# Designing a minibinder for a polymerase beta nucleotidyltransferase domain

The target is a polymerase beta nucleotidyltransferase domain-containing protein from Thermoprotei.

Target sequence: MRRGILERKELYDNIVRVLRESVRYDVLAIIVFGSSIYFGRGKDIDIIVVVSERLSHRDKIELEYKIKSFFLRRGIVLDVHVLDIFMFKENLRPGTFLCGLALGYEIIYAKDSIVEDKILCFLKKLSEEKYVFHNKYGTRNLAHHARITYKRKTSQKKLK

Starting binder: RIKRFTIEYDGNTFDIVIDEDADDYDDDYYKRSESTYYDDDGNYYIVRASYDVRTGDLDVLIAEKKKQ

Folding the sequences together gives this model.
Amino acid sequence: MRRGILERKELYDNIVRVLRESVRYDVLAIIVFGSSIYFGRGKDIDIIVVVSERLSHRDKIELEYKIKSFFLRRGIVLDVHVLDIFMFKENLRPGTFLCGLALGYEIIYAKDSIVEDKILCFLKKLSEEKYVFHNKYGTRNLAHHARITYKRKTSQKKLK
Amino acid sequence: RIKRFTIEYDGNTFDIVIDEDADDYDDDYYKRSESTYYDDDGNYYIVRASYDVRTGDLDVLIAEKKKQ
């Protein structure tokens, strides 16, 4: 029985539904990444919510807290990153936390292909140089991971 | 406020200095640094770090460049 996969899909669908119903901004994409994706486990779910409107720092923080608090009261621990599209583009470069996308990600909602196309362009660029990623979990060949992730995602798009 | 970290990679020691109060990019949780480190053979490393002030986590990206 593949119970874990069904629970994950139901959880992602619930996250998408709640965010699309309660977030007053135009949501362009919702992305899951981090240890829950590349290790397949962990209590925290790292999500990125990309919106089209430019956000003040205060609005970004308030929304992140609101989303985190809502799901925490329901027993779900989210690490929430709300980015407007301009912040998102600016963070698609070497040395940012979005380098973690190279280790694996899932788009659980997208309005169109624009956000993922930017991610894929970024992964392509990362795969072309020698990058080593070091954090508390160890040291990884980021360029290699970026190439693997890029190939996986472009193969998925071909099947559609 | 200044945070200092030391990372060892490929026989090199990289010193990373983060200003927690810096206004870096449009994400106030992540403070960044970038430095270039040369070895004795003229090769160099571009060491970029991202520090999460909420968690204390440090992510380091090292770009290794060989002298042509």

All complexes described here are computer models, and every binding outcome is predicted from them rather than measured.

## A49E/K65A

Binder A49 grazes target G95, and binder K65 forms a salt bridge with target E129. How does A49E/K65A compare with the starting design?

Prediction: It ranks far worse, and the model cannot place the binder reliably. Crowding near G95 or loss of the charge pair could be responsible. Neither change is kept.

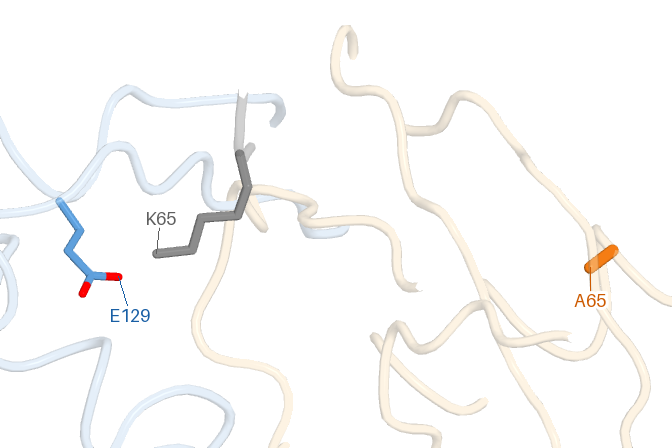
K65A beside target E129, overlaid on the earlier pose, with the old side chain gray, the new one orange and target residues blue. Only one of the repeated predictions is pictured each time, with dashes for its possible hydrogen bonds; the text goes by what most predictions agree on, which may be fewer bonds.

## R32P

On the binder's third strand, R32 hydrogen-bonds to target N91. What follows from R32P?

Prediction: Predicted affinity falls, and no dependable pose emerges. Proline cannot make that bond and may also distort the strand. The starting sequence remains the working design.

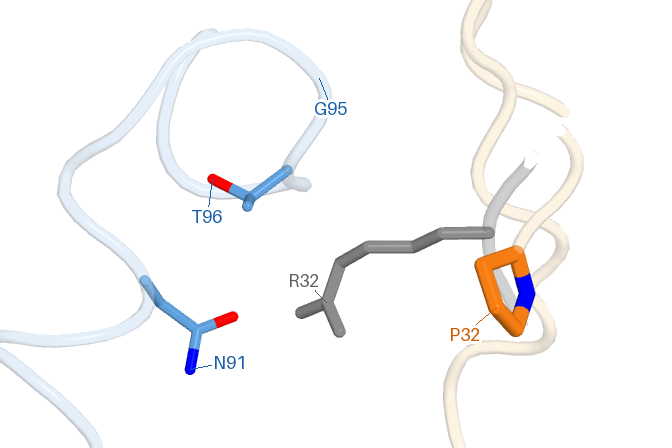
R32P with target N91, G95 and T96.

## D26S

Binder loop residue D26 only brushes target K60 and M87. What does D26S do?

Prediction: The design ranks better and becomes the working design. S26 makes a backbone hydrogen bond with target N91, so a small, neutral residue may let the loop settle more comfortably.

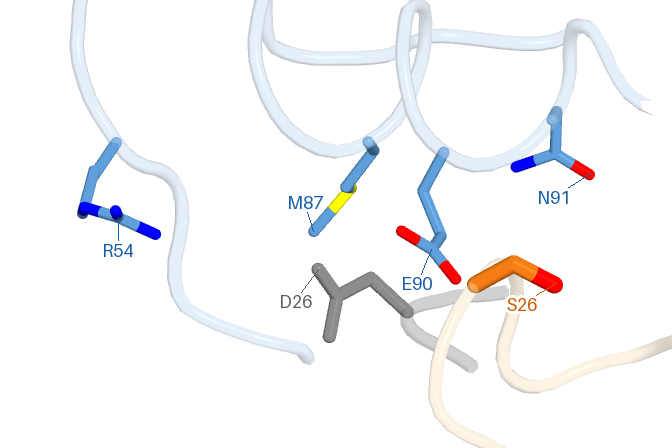
D26S near target M87, E90 and N91.

## D27L/E64I

Binder loop residue D27 pairs with the charge of target K60, while E64, on the fifth strand, bonds backbone to backbone with target K130. How does D27L/E64I fare?

Prediction: It is expected to be a stronger binder, and both changes carry forward. L27 nestles against target L83, N91 and F97, while I64 keeps the backbone bond and leans on K130. Added nonpolar contact plausibly outweighs the lost salt bridge, though neither change can be credited alone.

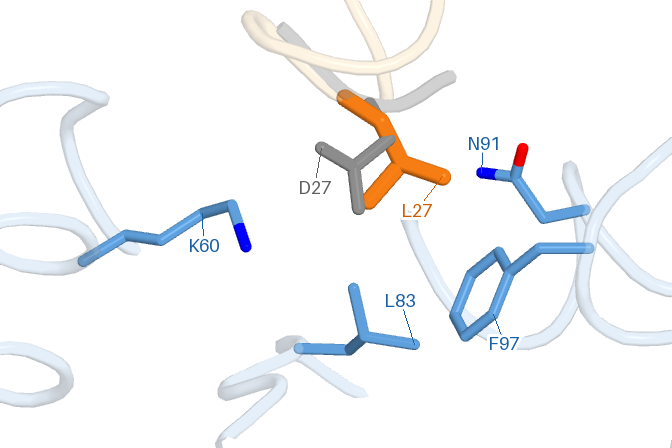
D27L with target K60, L83, N91 and F97.

## D28G/S50E

Binder D28 rests against target H57 and hydrogen-bonds to it, while S50, on the fourth strand, skims target G95, T96 and F97. What is the effect of D28G/S50E?

Prediction: Predicted affinity rises, making this the working design. G28 bonds to H57 through its backbone, E50 reaches T96 and hydrogen-bonds to the F97 backbone, and binder L27 now meets target M87. A more flexible loop, the new bond or both may compensate for contacts lost at binder R48 and R54.

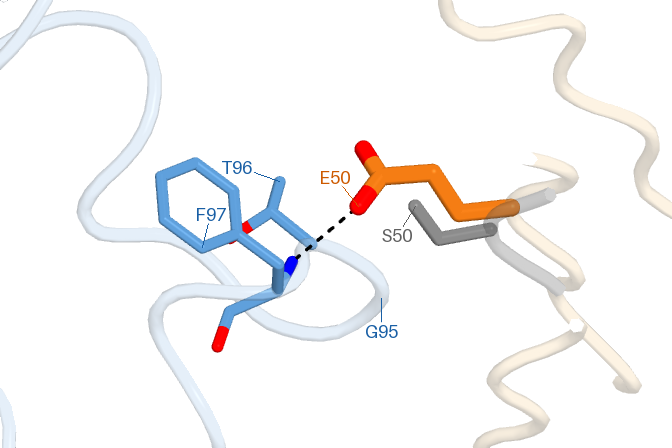
S50E with target G95, T96 and F97.

## L27E/V60A

Binder L27 now lies among target K60, L83, M87, N91 and F97, and binder V60 shares a backbone hydrogen bond with target H134. Where does L27E/V60A rank?

Prediction: It ranks worse and is set aside. A60 preserves the backbone bond. E27 gains a salt bridge with K60 but sits near the negative target E64 and loses L83, M87 and N91. Charge probably suits this largely nonpolar patch poorly, although V60A may contribute.

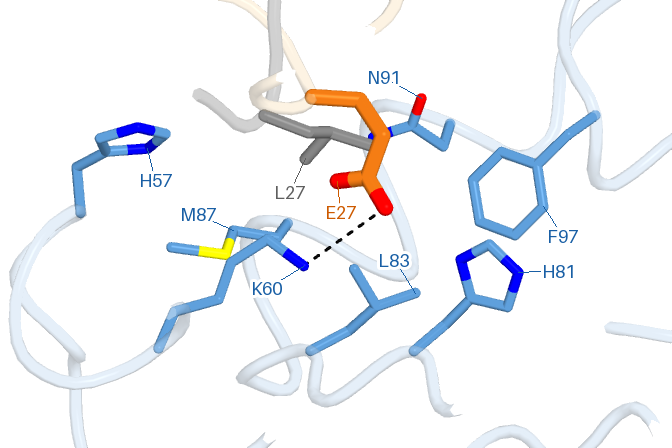
L27E with target K60, L83, M87, N91 and F97.

## Y25L/L61I

Binder Y25 has only a glancing contact with target H57, while L61 sits among target P94, G95, Y131, F133 and L142. What happens with Y25L/L61I?

Prediction: Predicted affinity falls sharply, so both changes are dropped. L25 gains contact and a backbone bond with H57. I61 picks up target C99 but loses P94, Y131 and L142, and binder L27 loses target L83 and M87. Isoleucine's earlier branch may fit poorly, or the altered loop may be at fault.

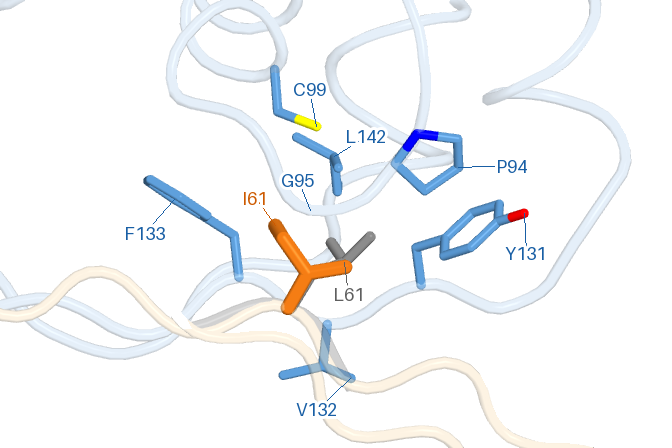
L61I with target P94, G95, C99, Y131, F133 and L142.

## L27F

Binder L27 occupies the patch around target L83, M87 and F97. How does the aromatic replacement L27F compare?

Prediction: It is expected to be a much weaker binder, and leucine stays. F27 touches the same residues and adds a backbone bond with target H57, so the contacts do not explain the drop. The rigid ring may fit less comfortably.

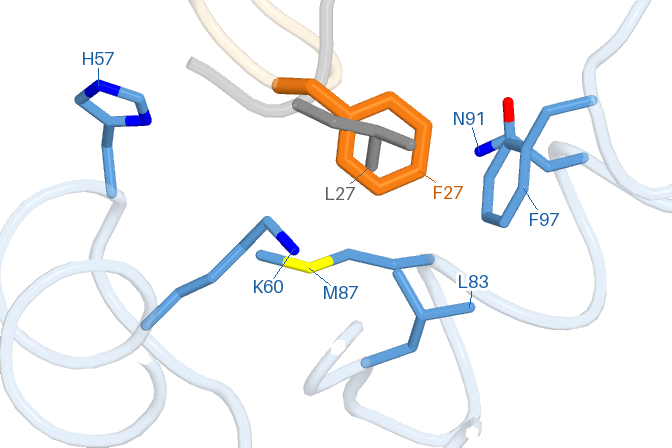
L27F with target H57, K60, L83, M87, N91 and F97.

## R32Q/L61W

Binder R32 bonds to target N91, and L61 fills the space by target P94, Y131 and F133. What comes of R32Q/L61W?

Prediction: The design ranks far worse, with no trustworthy placement on the target. Glutamine may lack the reach, or tryptophan may be too bulky. The working design stands.

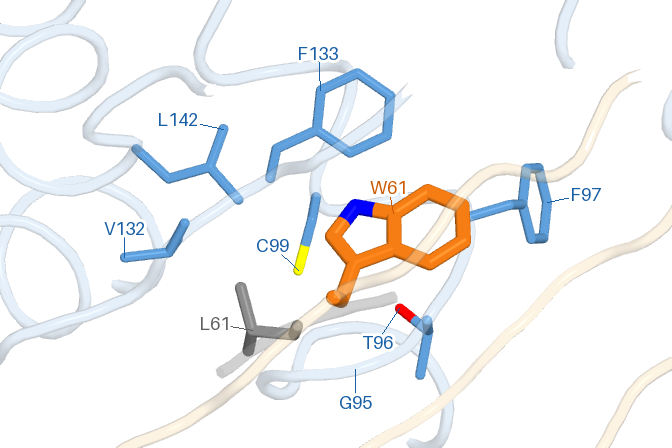
L61W with target G95, C99, F133 and L142.

## L27E/Y30F

Binder L27 and Y30 both touch target F97, with L27 also covering L83 and M87. How does L27E/Y30F perform?

Prediction: Predicted affinity drops steeply, and the pair is discarded. E27 again trades much of the patch for a salt bridge with target K60, close to the like charge of target E64. F30 keeps F97 and adds target H81. Glutamate is a likely liability, but the loss of tyrosine's hydroxyl may also matter.

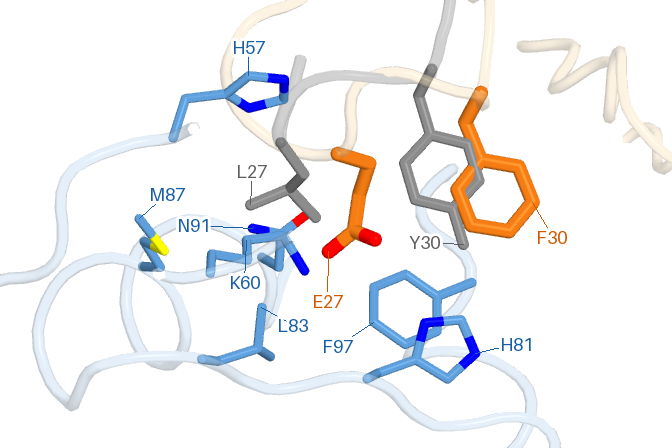
L27E/Y30F with target K60, H81, L83, M87 and F97.

## R54Y

In the working design, binder loop residue R54 forms a salt bridge with target E64. What does R54Y bring?

Prediction: A much weaker binder is expected, so arginine remains. Y54 finds no lasting partner, binder L27 loses target M87, and binder Y29 lets go of target K60. The positive charge may help seat this side of the interface.

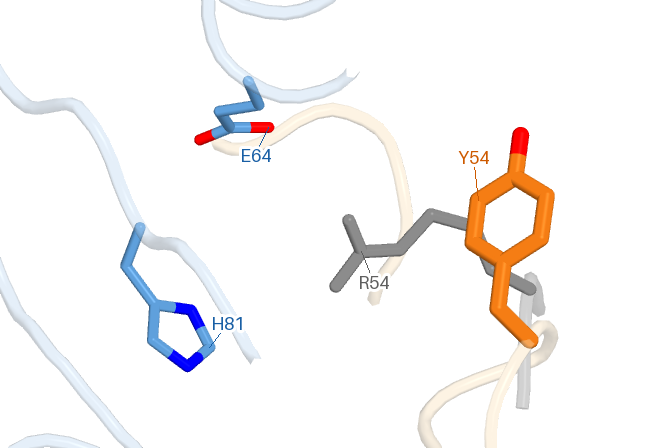
R54Y with target E64 and H81.

## R32H/R54P

Binder R32 and R54 engage target N91 and E64, respectively. What is the result of R32H/R54P?

Prediction: It ranks far worse and is not adopted. The binding pose is uncertain. Both arginines have already proved sensitive in the models when changed alone, so either loss could contribute.

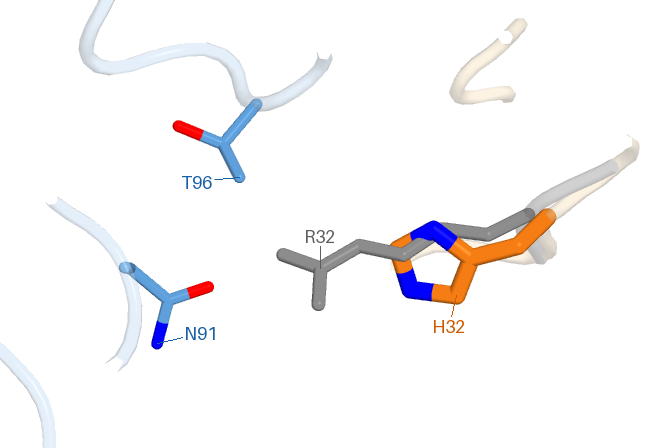
R32H near target N91 and T96, overlaid on the earlier pose.

## Y9F/L27F

Binder Y9, on the first strand, leans on target V132, and L27 spans the patch from target K60 to F97. How does Y9F/L27F fare?

Prediction: Predicted affinity falls a long way, leaving the working design as it is. F9 keeps V132 and adds target T139, but F27 retains only N91 and F97, and binder Y29 loses its bonds to target K60 and E64. Given its earlier result alone, L27F is the likelier cause.

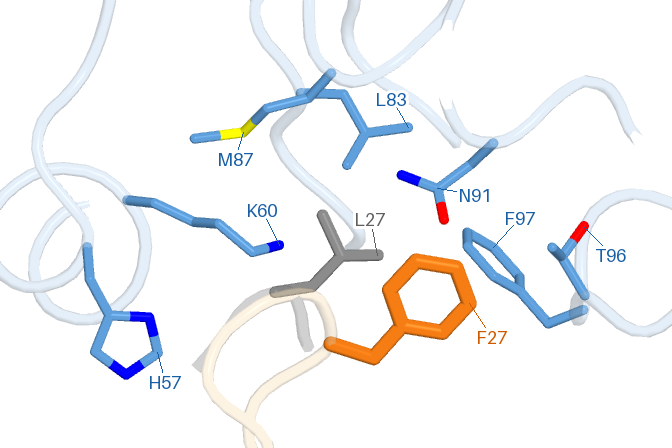
L27F with target K60, L83, M87, N91 and F97.

## E50D/K66E

Binder E50 touches target T96 and bonds to the F97 backbone, while binder K66 sits at the fringe of target K130. What follows from E50D/K66E?

Prediction: The design ranks far worse and is rejected. D50 keeps both interactions and E66 gains a salt bridge with K130, so the local contacts offer no explanation. Binder L27 does lose target L83 and M87, perhaps because the shorter aspartate shifts the pose.

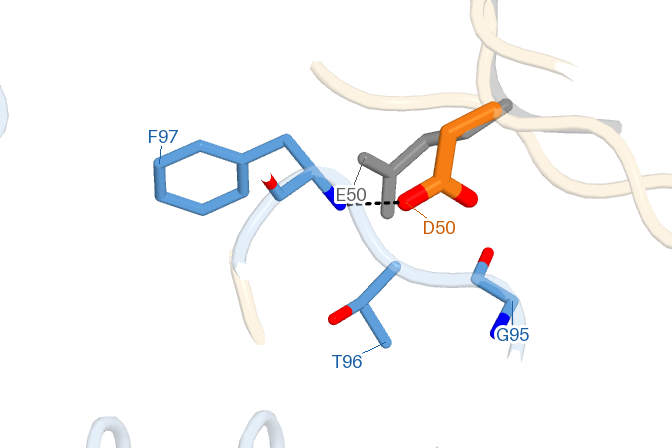
E50D with target G95, T96 and F97.

## I62F

Binder I62 pairs with target V132 through a backbone hydrogen bond. What does I62F do?

Prediction: It is expected to be a weaker binder, so isoleucine stays. F62 keeps the bond and adds side-chain contact with V132, while binder L27 loses target L83. The ring may nudge the binder out of position, or the strand may prefer a beta-branched residue.

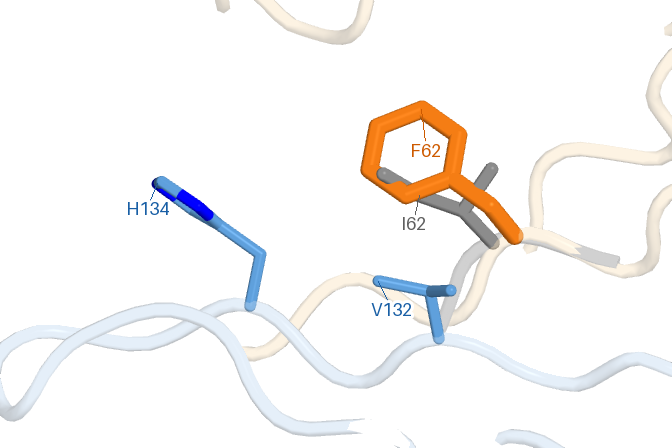
I62F with target V132 and H134.

## Y44E/A63Q

Binder Y44, on the fourth strand, has no persistent target contact, and A63 lies against target Y131. Where does Y44E/A63Q rank?

Prediction: It ranks better and becomes the working design. E44 stays clear of the target, and Q63 keeps Y131. Binder R32, R48 and E50 gain contact with target T96, P94 and F97, respectively, while binder K65 loses its salt bridge with target E129. The benefit may be an indirect improvement in seating, from either change.

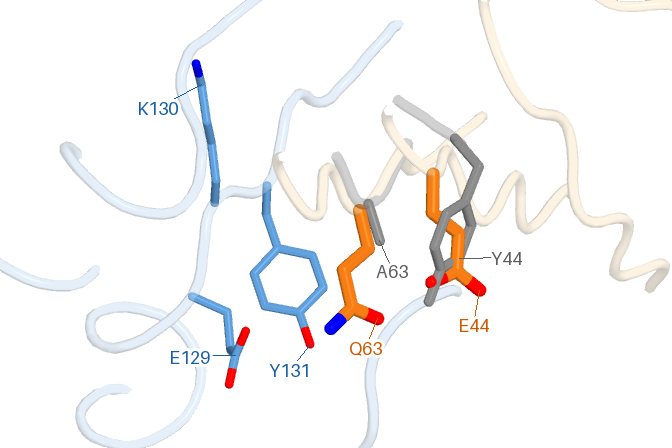
Y44E/A63Q, shown with target E129, K130 and Y131.

## L27Q/V60E

Binder L27 covers the patch containing target L83, M87 and F97, and V60 bonds to the backbone of target H134. What is the effect of L27Q/V60E?

Prediction: Predicted affinity falls heavily, and neither change is retained. E60 adds contact and another hydrogen bond with H134, but binder I7 loses that histidine, Q27 makes no sustained contact, and binder Y29 releases target K60. Vacating the leucine's patch probably costs more than the new bond returns.

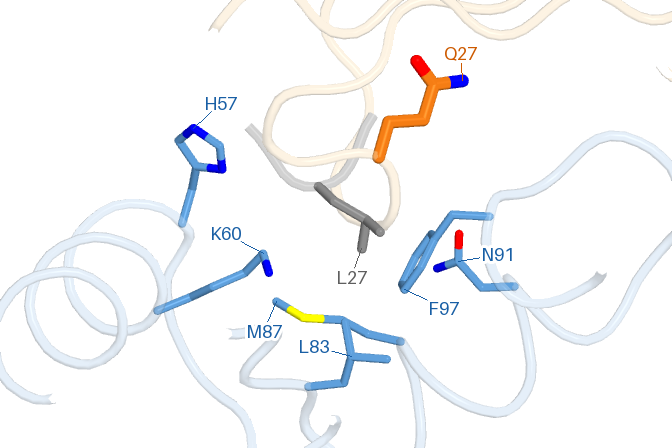
L27Q with target K60, L83, M87, N91 and F97.

## The final design

The best design overall carries D26S/D27L/D28G/Y44E/S50E/A63Q/E64I. It ranks far better than the start, and its interface is modelled with confidence.

Final binder: RIKRFTIEYDGNTFDIVIDEDADDYSLGYYKRSESTYYDDDGNEYIVRAEYDVRTGDLDVLIQIKKKQ

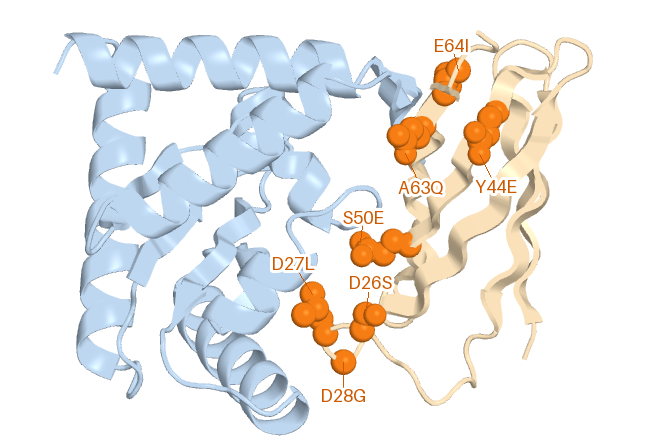
The final complex, with the target pale blue, the binder pale orange and the side chains that differ from the start as orange spheres.

## What this target wants from a binder

The predictions favor a binder strand whose positions 60, 62 and 64 pair with the backbone of target H134, V132 and K130. Along it, they favor leucine at 61, among target P94, Y131, F133 and L142, and isoleucine over phenylalanine at 62. Alternatives at 61 appear only alongside other changes, so that preference is less certain.

They also favor leucine at binder 27, against target L83, M87 and F97, flanked by small serine and glycine residues. Nearby, binder Y29 meets target K60, I61 and E64, and binder Y30 meets F97. Long polar side chains complete the interface: binder R32 reaches target N91, E50 reaches the F97 backbone, and R54 prefers arginine to tyrosine even though its salt bridge comes and goes.

The models argue against charged, polar or aromatic residues at binder 27, and against replacing R32. An extra salt bridge or hydrogen bond is no guarantee of higher predicted affinity, especially when L27 or Y29 loses contact at the same time.